# Shaping a minibinder's interface with RimP

The target was the ribosome maturation factor RimP from Muribaculaceae: MINKQDLTAFVEESLQDTGNFLVDVRVTPDNNVTVEIDNPEGVDIDTCASLTRKIEARFNRDEDDYELEVGSAGLTSPFKVRGQYVKNVGNPVEVLTKDGRKIRGVLSQVDGDAENIEFTLLVPKKIKEPGKKKPVMVDEPVALKASECKSVKYSFDFK

The starting design was an 87-residue minibinder: MSIKERLRPLLERLIEVLEAHGSPAALSLAQRAREFLAEPDVDEEDFIRFIMEIIYEANEAIGSPMYQVLFDQALQELQRLKREYNQ

Modelled complex:
């Protein structure tokens, strides 16, 4: 079975200075290997093909008969790494907290490091001002820790 | 050029990707999209919503990371078109 830690280190090294970052590496008991990457500008097919060839040259399939797929984690999938949060600054996201709150807003800021991801949403809130007939919309900043969330993911904004 | 004239090629390319994948789920989504394209008088908001729904269902039904690259590109283009049109 292919060594996940060696593969992960090799992929991270291979992606240095390319603008692409690693999202996840999965190795199943059946020796199916998945490598998911992302890029602030989007992932292209040629990058995936090049990385596939590099992995296969480094980890000999004659010694370990694995099946490899390299591609995107998917824009609609929950974020796993800090790079996905950073990529989505300015985008609408949906948060499900571990205590069961669902929060939607625009991701405005990412803080902390890869091990302790913190982020801020701008959440629309209607405020009724005394003497005014129409409520006013303001953006309320809401600070969150990734460790306190079940999921954080891109949310297509219909409005 | 109307947003519908820009949305139609986007959905047509998505159909091509789904048919190239060829799984029963992908072919079912492609068929739904072809039927939608045949409908007259669809308004812009319904068109945008339909494309978004197809992309989300495709991402959920197709666990291939390489095809997800293509679906991500489609969703980013859909969002760009929507933003341009709303300005």
């Amino acid at each position: 079975m292919i060594n996940k830690q060696d593969l992960t280190a090799f992929v991270e090294e291979s992606l240095q200075d390319t603008g692409n970052f690693l999202v996840d590496v999965r190795v199943t008991p059946d020796n199916n290997v998945t490598v998911e990457i992302d890029n602030p500008e989007g992932v292209d097919i040629d990058t995936c093909a090049s990385l596939t060839r590099k992995i296969e040259a480094r980890f000999n399939r004659d010694e370990d008969d694995y099946e490899l797929e390299v591609g995107s984690a998917g824009l609609t999938s929950p974020f796993k790494v800090r790079g996905q949060y950073v990529k989505n600054v300015g985008n609408p996201v949906e948060v499900l907290t571990k205590d069961g709150r669902k929060i939607r807003g625009v991701l405005s800021q990412v803080d902390g490091d890869a091990e302790n991801i913190e982020f801020t949403l701008l959440v629309p809130k209607k405020i009724k001002e005394p003497g005014k007939k129409k409520p006013v919309m303001v953006d309320e900043p809401v600070a969150l820790k990734a460790s306190e969330c079940k999921s954080v993911k891109y949310s297509f904004d219909f409005k | 050029m109307s947003i519908k004239e820009r949305l139609r090629p986007l959905l047509e390319r998505l159909i091509e990707v789904l048919e190239a994948h060829g799984s029963p789920a992908a072919l079912s989504l492609a068929q739904r999209a072809r039927e939608f394209l045949a409908e007259p008088d669809v308004d812009e908001e319904d068109f945008i919503r339909f494309i978004m729904e197809i992309i989300y269902e495709a991402n959920e039904a197709i666990g291939s990371p390489m095809y997800q690259v293509l679906f991500d590109q489609a969703l980013q283009e859909l969002q760009r078109l929507k933003r341009e049109y709303n300005q």

Every structure and binding outcome here was computed rather than measured.

Binder helices 3 and 4 lay across a site made largely of loops. The target offered an aromatic patch (Tyr154, Phe156, Phe158), a stretch from Gly71 to Thr76 with accessible backbone, and a hydrophobic spot at Val43 and Ile45. Each round mutated the best binder so far, called the reference, and was compared with it. Mutations came in groups, so explanations involving any single one are inferences.

## Helix 3 and the target's loops

Round 1 introduced R49E+Y56E, and computationally this binder bound less favorably than the starting design, which remained the reference. Binder Arg49 had rested against target Phe158, while binder Tyr56 had touched target Thr76 and hydrogen-bonded to the backbone of Phe156. Neither glutamate kept a steady contact, suggesting that together they loosened the hold of helix 3 on the aromatic patch.

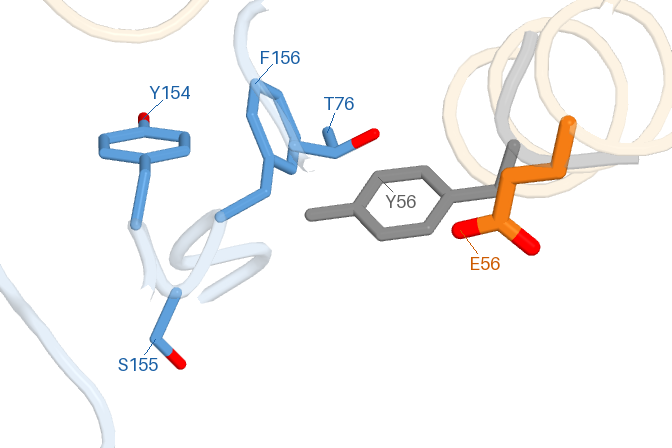
Y56E, with the old side chain in gray, the new one in orange, and target Thr76, Tyr154, Ser155 and Phe156 in blue. Throughout, dashed lines are the polar contacts of just the one model drawn; the text goes by what most predictions agree on, which may be fewer bonds.

In round 2, M52A+N59S+Q68N was predicted to benefit binding, and it became the reference. Binder Asn59 had only grazed target Thr76, whereas Ser59 met target Leu75 and hydrogen-bonded to its backbone. Binder Asn68 kept the glutamine's contact with target Gly74, reached Ala73 and formed hydrogen bonds with Ser72. Short polar side chains plausibly suited this loop's exposed backbone, outweighing the contact with target Phe158 that binder position 52 gave up.

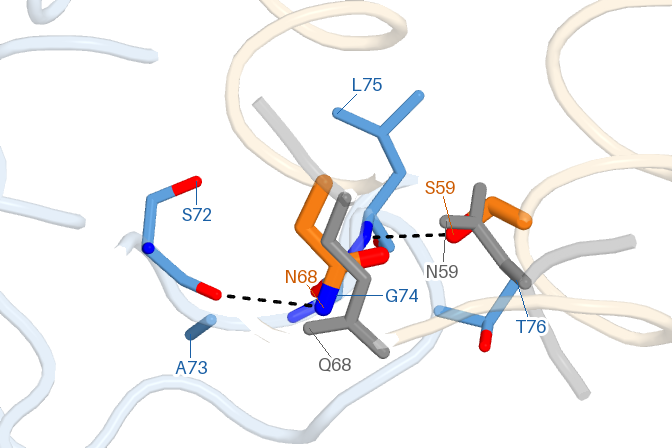
Q68N and N59S beside the target loop from Ser72 to Thr76.

## Helix 4 and the surface around target Leu75

The round 3 variant, P65H+F71W+Q73E, was modelled to bind far more weakly and was set aside. Binder His65 added hydrogen bonds to target Glu36 and Glu69, and binder Trp71 made fuller contact with target Leu75. However, binder positions 73 and 59 lost their hydrogen bonds to the backbone of target Val43 and Leu75, respectively. Unlike glutamine, a charged glutamate side chain cannot donate such a bond, which may have contributed.

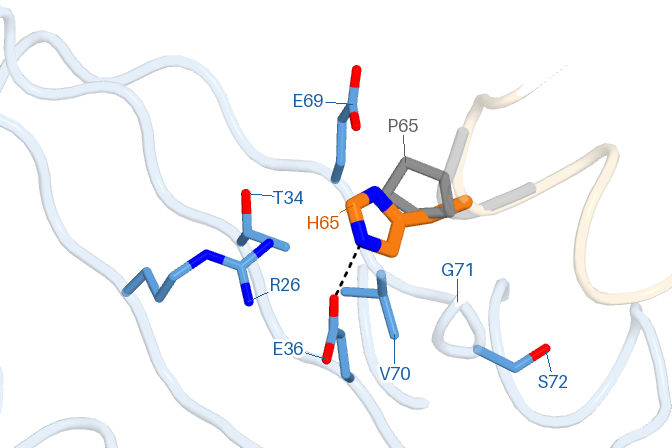
P65H with target Thr34, Glu36, Glu69, Gly71 and Ser72.

In round 4, E53I+S59I+L75I was predicted to roughly preserve affinity, and the reference stood. Binder Ile75 touched target Leu75 and Tyr154 just as leucine had. Binder Ile53 lost contact with target Phe156, and binder Ile59 lacked the serine's hydrogen bond. New bonds from binder Arg49 and Tyr56 to the backbone of the aromatic patch may have compensated.

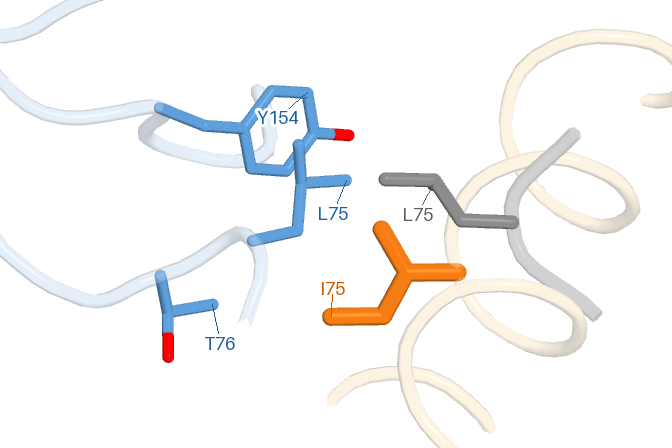
L75I on the binder, facing target Leu75, Thr76 and Tyr154.

With E53P+S59A+D72S in round 5, predicted binding dropped, and the mutations were discarded. Binder Asp72 had formed a salt bridge with target Lys87, which serine scarcely reached. Binder Ala59 still touched target Leu75 but had no hydroxyl to offer its backbone. Binder Pro53 stayed against target Phe156, although proline may have strained helix 3.

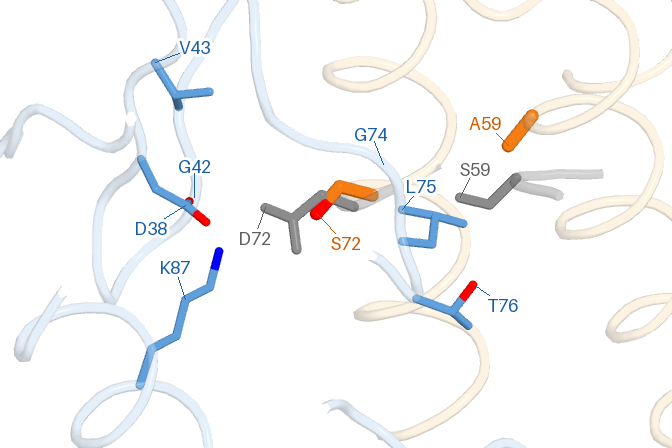
D72S and S59A near target Asp38, Leu75, Thr76 and Lys87.

Round 6 brought N68M+V69F+Q79H, which computationally bound far less favorably and was not kept. Binder Asn68 and Val69 had both hydrogen-bonded to target Ser72, and neither replacement did. Binder Phe69 reached target Cys48 but left Ile45 and Gly71, suggesting that the ring was too bulky for the valine's seat. Broader contacts from binder His79, including a hydrogen bond to target Tyr154, did not rescue the variant.

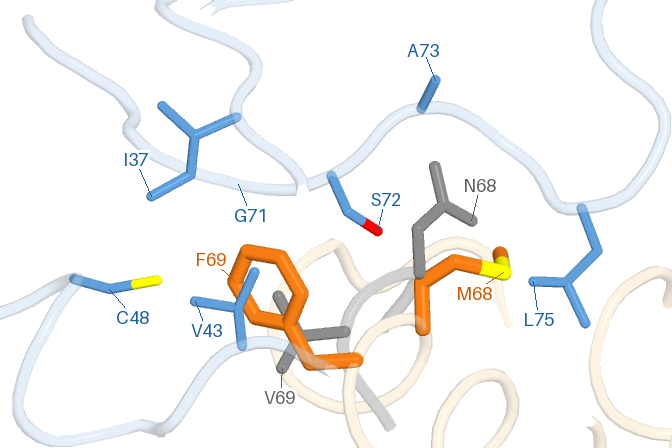
V69F and N68M among target Val43, Cys48, Gly71, Ser72 and Leu75.

In round 7, Y56E+D72E was computed to be beneficial for binding, and both mutations entered the reference. Binder Glu72 kept the salt bridge to target Lys87 and remained near the like-charged Asp38, but its longer chain also lay against target Leu75. Binder Glu56 retained only target Phe156 from the tyrosine's wider footprint, while binder Ile48, Ala52 and Ile55 gained contacts on the aromatic patch. Y56E had accompanied a loss in round 1, so either D72E drove this gain or the effect of Glu56 depended on its neighbors.

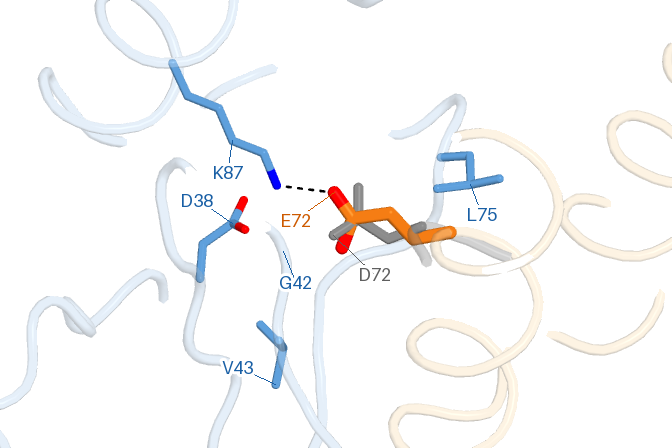
D72E with target Asp38, Leu75 and Lys87.

## The aromatic patch and the surfaces near target Ile45 and Lys87

The E60V+L78P+Q79F variant of round 8 was expected to bind far more weakly, leaving the reference in place. Binder position 60 lost target Thr76, and position 78 lost target Phe158. Binder Phe79 touched target Tyr154 but could not reproduce the glutamine's hydrogen bond. The binder also shifted on the target, perhaps because proline, lacking a backbone amide hydrogen, distorted helix 4.

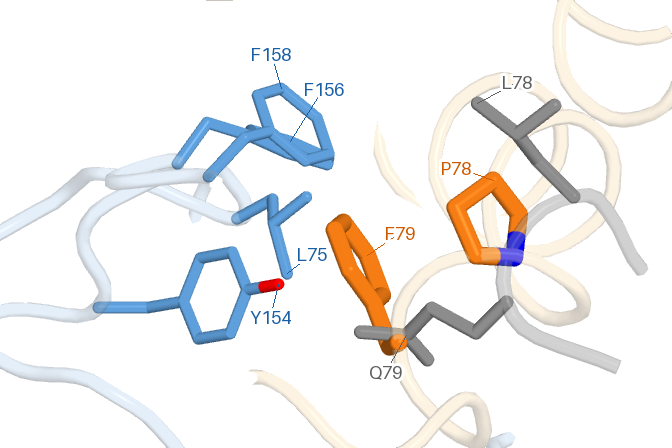
Q79F and L78P beside target Leu75, Tyr154, Phe156 and Phe158.

In round 9, A20G+A26G+M66L was predicted to leave affinity about the same and was not adopted. Binder positions 20 and 26, in helices 1 and 2, made no lasting target contact before or after. Binder Leu66 kept the methionine's contact with target Ile45 but not Cys48, so another hydrophobic side chain seemed adequate there.

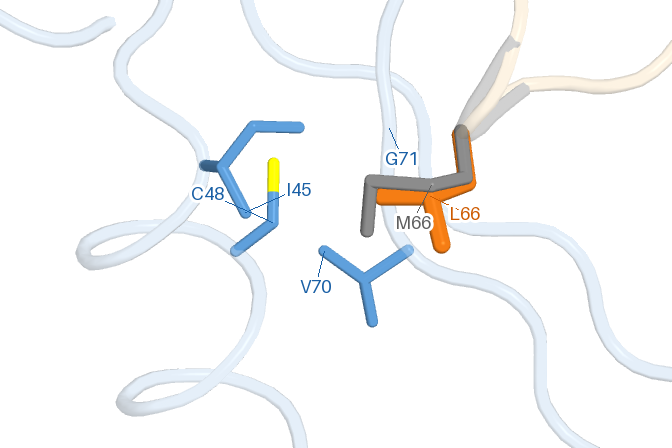
M66L next to target Ile45 and Cys48.

Given E72Y+L78A in round 10, modelled binding fell sharply, and the reference held. Binder Tyr72 still lay against target Leu75 and Lys87, but a neutral ring could not form the salt bridge. Binder Ala78 still touched target Phe158, though with a smaller side chain, and binder Gln76 lost its hydrogen bond to the backbone of target Glu41. Lost charge pairing and thinner hydrophobic cover could both have mattered.

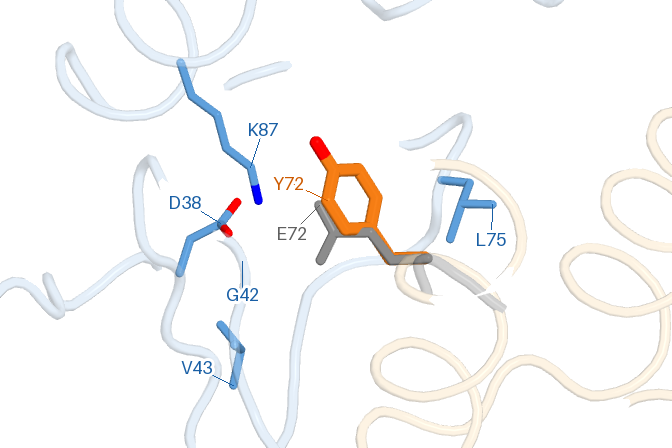
E72Y near target Asp38, Leu75 and Lys87.

The round 11 binder, carrying E56M+L75K+Q76T, bound less favorably in the computation and was dropped. Binder Lys75 kept most of the leucine's partners but lost target Phe158, and its charge was probably costly in such nonpolar surroundings. Binder Thr76 no longer bonded to the backbone of target Glu41. Binder Met56 kept target Phe156 and added Thr76, apparently without offsetting those losses.

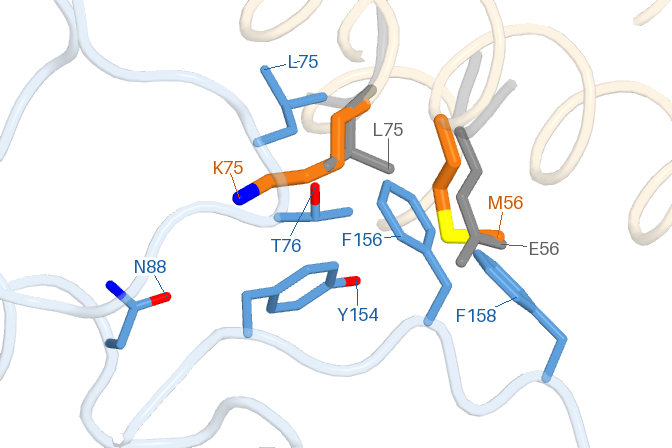
L75K and E56M with target Leu75, Thr76, Tyr154, Phe156 and Phe158.

In round 12, E56V+E60F+V69K was predicted to be severely detrimental and was rejected. The variant could not be placed reliably on the target, so its contacts were unknown. In the reference, binder Glu56 and Glu60 touched target Phe156 and Thr76, and binder Val69 nestled against target Val43, Asp44 and Gly71. A long, charged lysine may have fitted that last spot poorly.

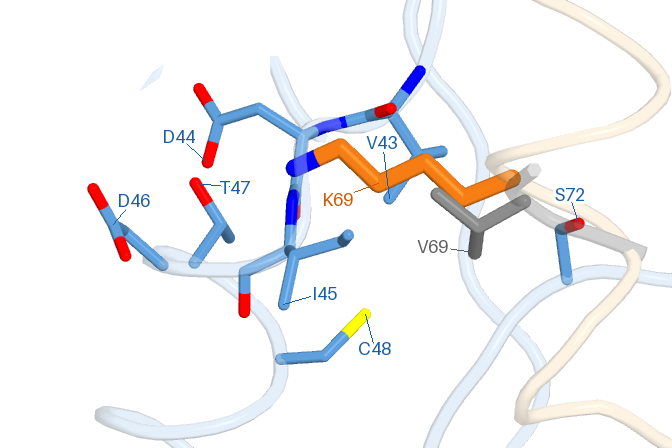
V69K, laid onto the reference's pose, with target Val43, Asp44, Ile45 and Ser72.

All told, the round 13 variant, A52V+E56Y+E60D, was modelled to bind more weakly, and the reference stayed. Binder Val52 added target Phe156, the restored Tyr56 traded that ring for target Leu75 and Thr76, and binder Asp60 hydrogen-bonded to target Thr76. Meanwhile, binder Ile55 and Leu75 lost hydrophobic contacts. This mixture of gains and losses did not clearly explain the result.

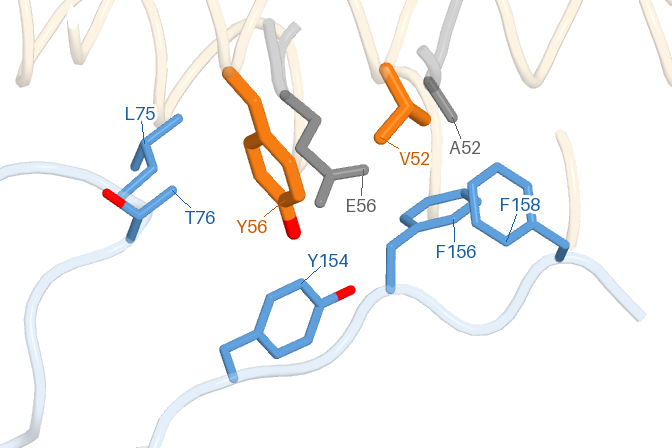
E56Y and A52V beside target Leu75, Thr76, Phe156 and Phe158.

In round 14, E72T+L75P+L78K was predicted to reduce affinity greatly and was not carried forward. No trustworthy bound arrangement emerged. The mutations removed the binder's charged partner for target Lys87 and two leucines that had covered the aromatic patch, while putting proline inside helix 4. Any of these could have undermined the interface.

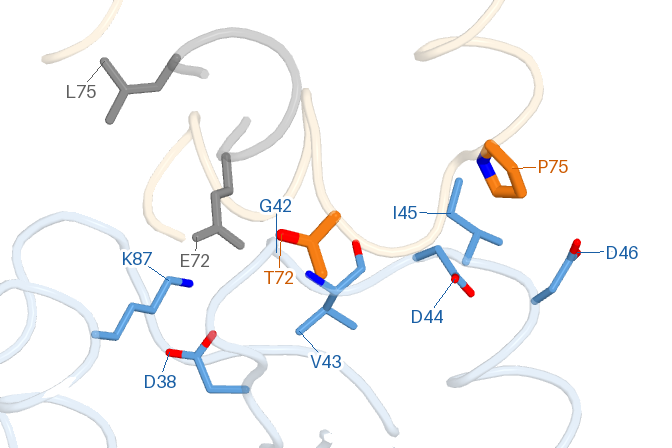
E72T and L75P, overlaid on the reference's pose, with target Asp38, Val43 and Lys87.

With I55T+Q79R in round 15, computed binding declined, and the reference was retained. Binder Arg79 preserved the hydrogen bond to target Tyr154 and also leaned against that residue. Binder Thr55 lost the isoleucine's contact with target Phe156 and only brushed Leu75. A smaller, more polar side chain beside the aromatic patch was a plausible cause, though the arginine could not be excluded.

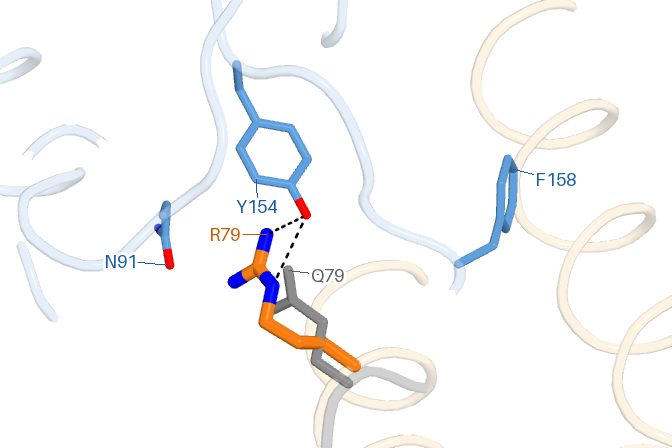
Q79R with target Asn91, Tyr154 and Phe158.

Round 16 introduced S59W+V69F, which computationally bound far less favorably and was discarded. The binder had no dependable placement from which to read new contacts. Large rings had replaced binder Ser59 and Val69, compact residues that sat close against target Leu75 and Gly71, respectively. Crowding was a reasonable inference, consistent with Phe69 in round 6.

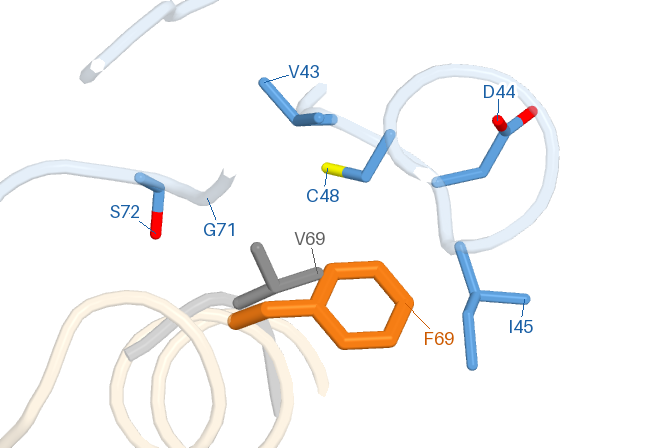
V69F, superposed on the reference's pose, with target Val43, Ile45, Cys48, Gly71 and Ser72.

## The whole interface

The best design was the round 7 reference, carrying M52A+Y56E+N59S+Q68N+D72E and predicted to bind far better than the start: MSIKERLRPLLERLIEVLEAHGSPAALSLAQRAREFLAEPDVDEEDFIRFIAEIIEEASEAIGSPMYNVLFEQALQELQRLKREYNQ

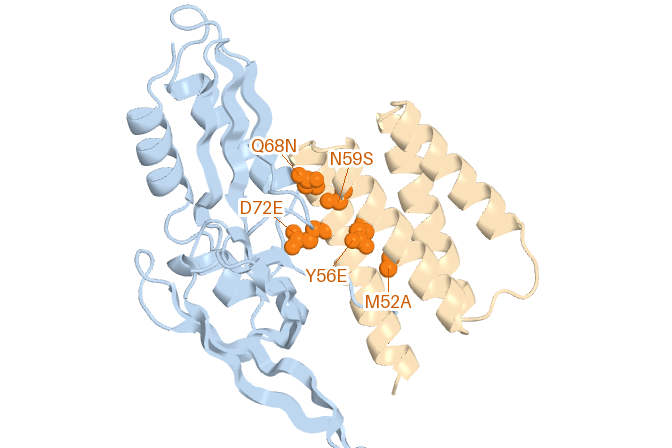
The final complex, with the target in pale blue, the binder in pale orange, and side chains that differ from the start as orange spheres.

The predictions favored hydrophobic cover for the target's aromatic patch, supplied by binder Ile48, Ala52, Ile55, Leu75 and Leu78. Along the target's Ser72 to Leu75 loop, they favored short polar groups that bonded to backbone, as binder Ser59 and Asn68 did, although round 4 suggested those bonds could be traded for others. They also favored a compact valine at binder position 69 and an acid at 72, where glutamate reached both target Lys87 and Leu75. Conservative hydrophobic swaps at binder positions 66 and 75 appeared tolerable.

The predictions argued against bulky or charged residues at binder position 69, removal of the acid at 72, polar or charged replacements at 55, 75 or 78, and proline within the body of either interface helix. Each of those warnings came from combined mutations. Added contacts alone were a poor guide, since several variants gained them while giving up close packing, hydrogen bonds or charge pairing, and were predicted to bind more weakly.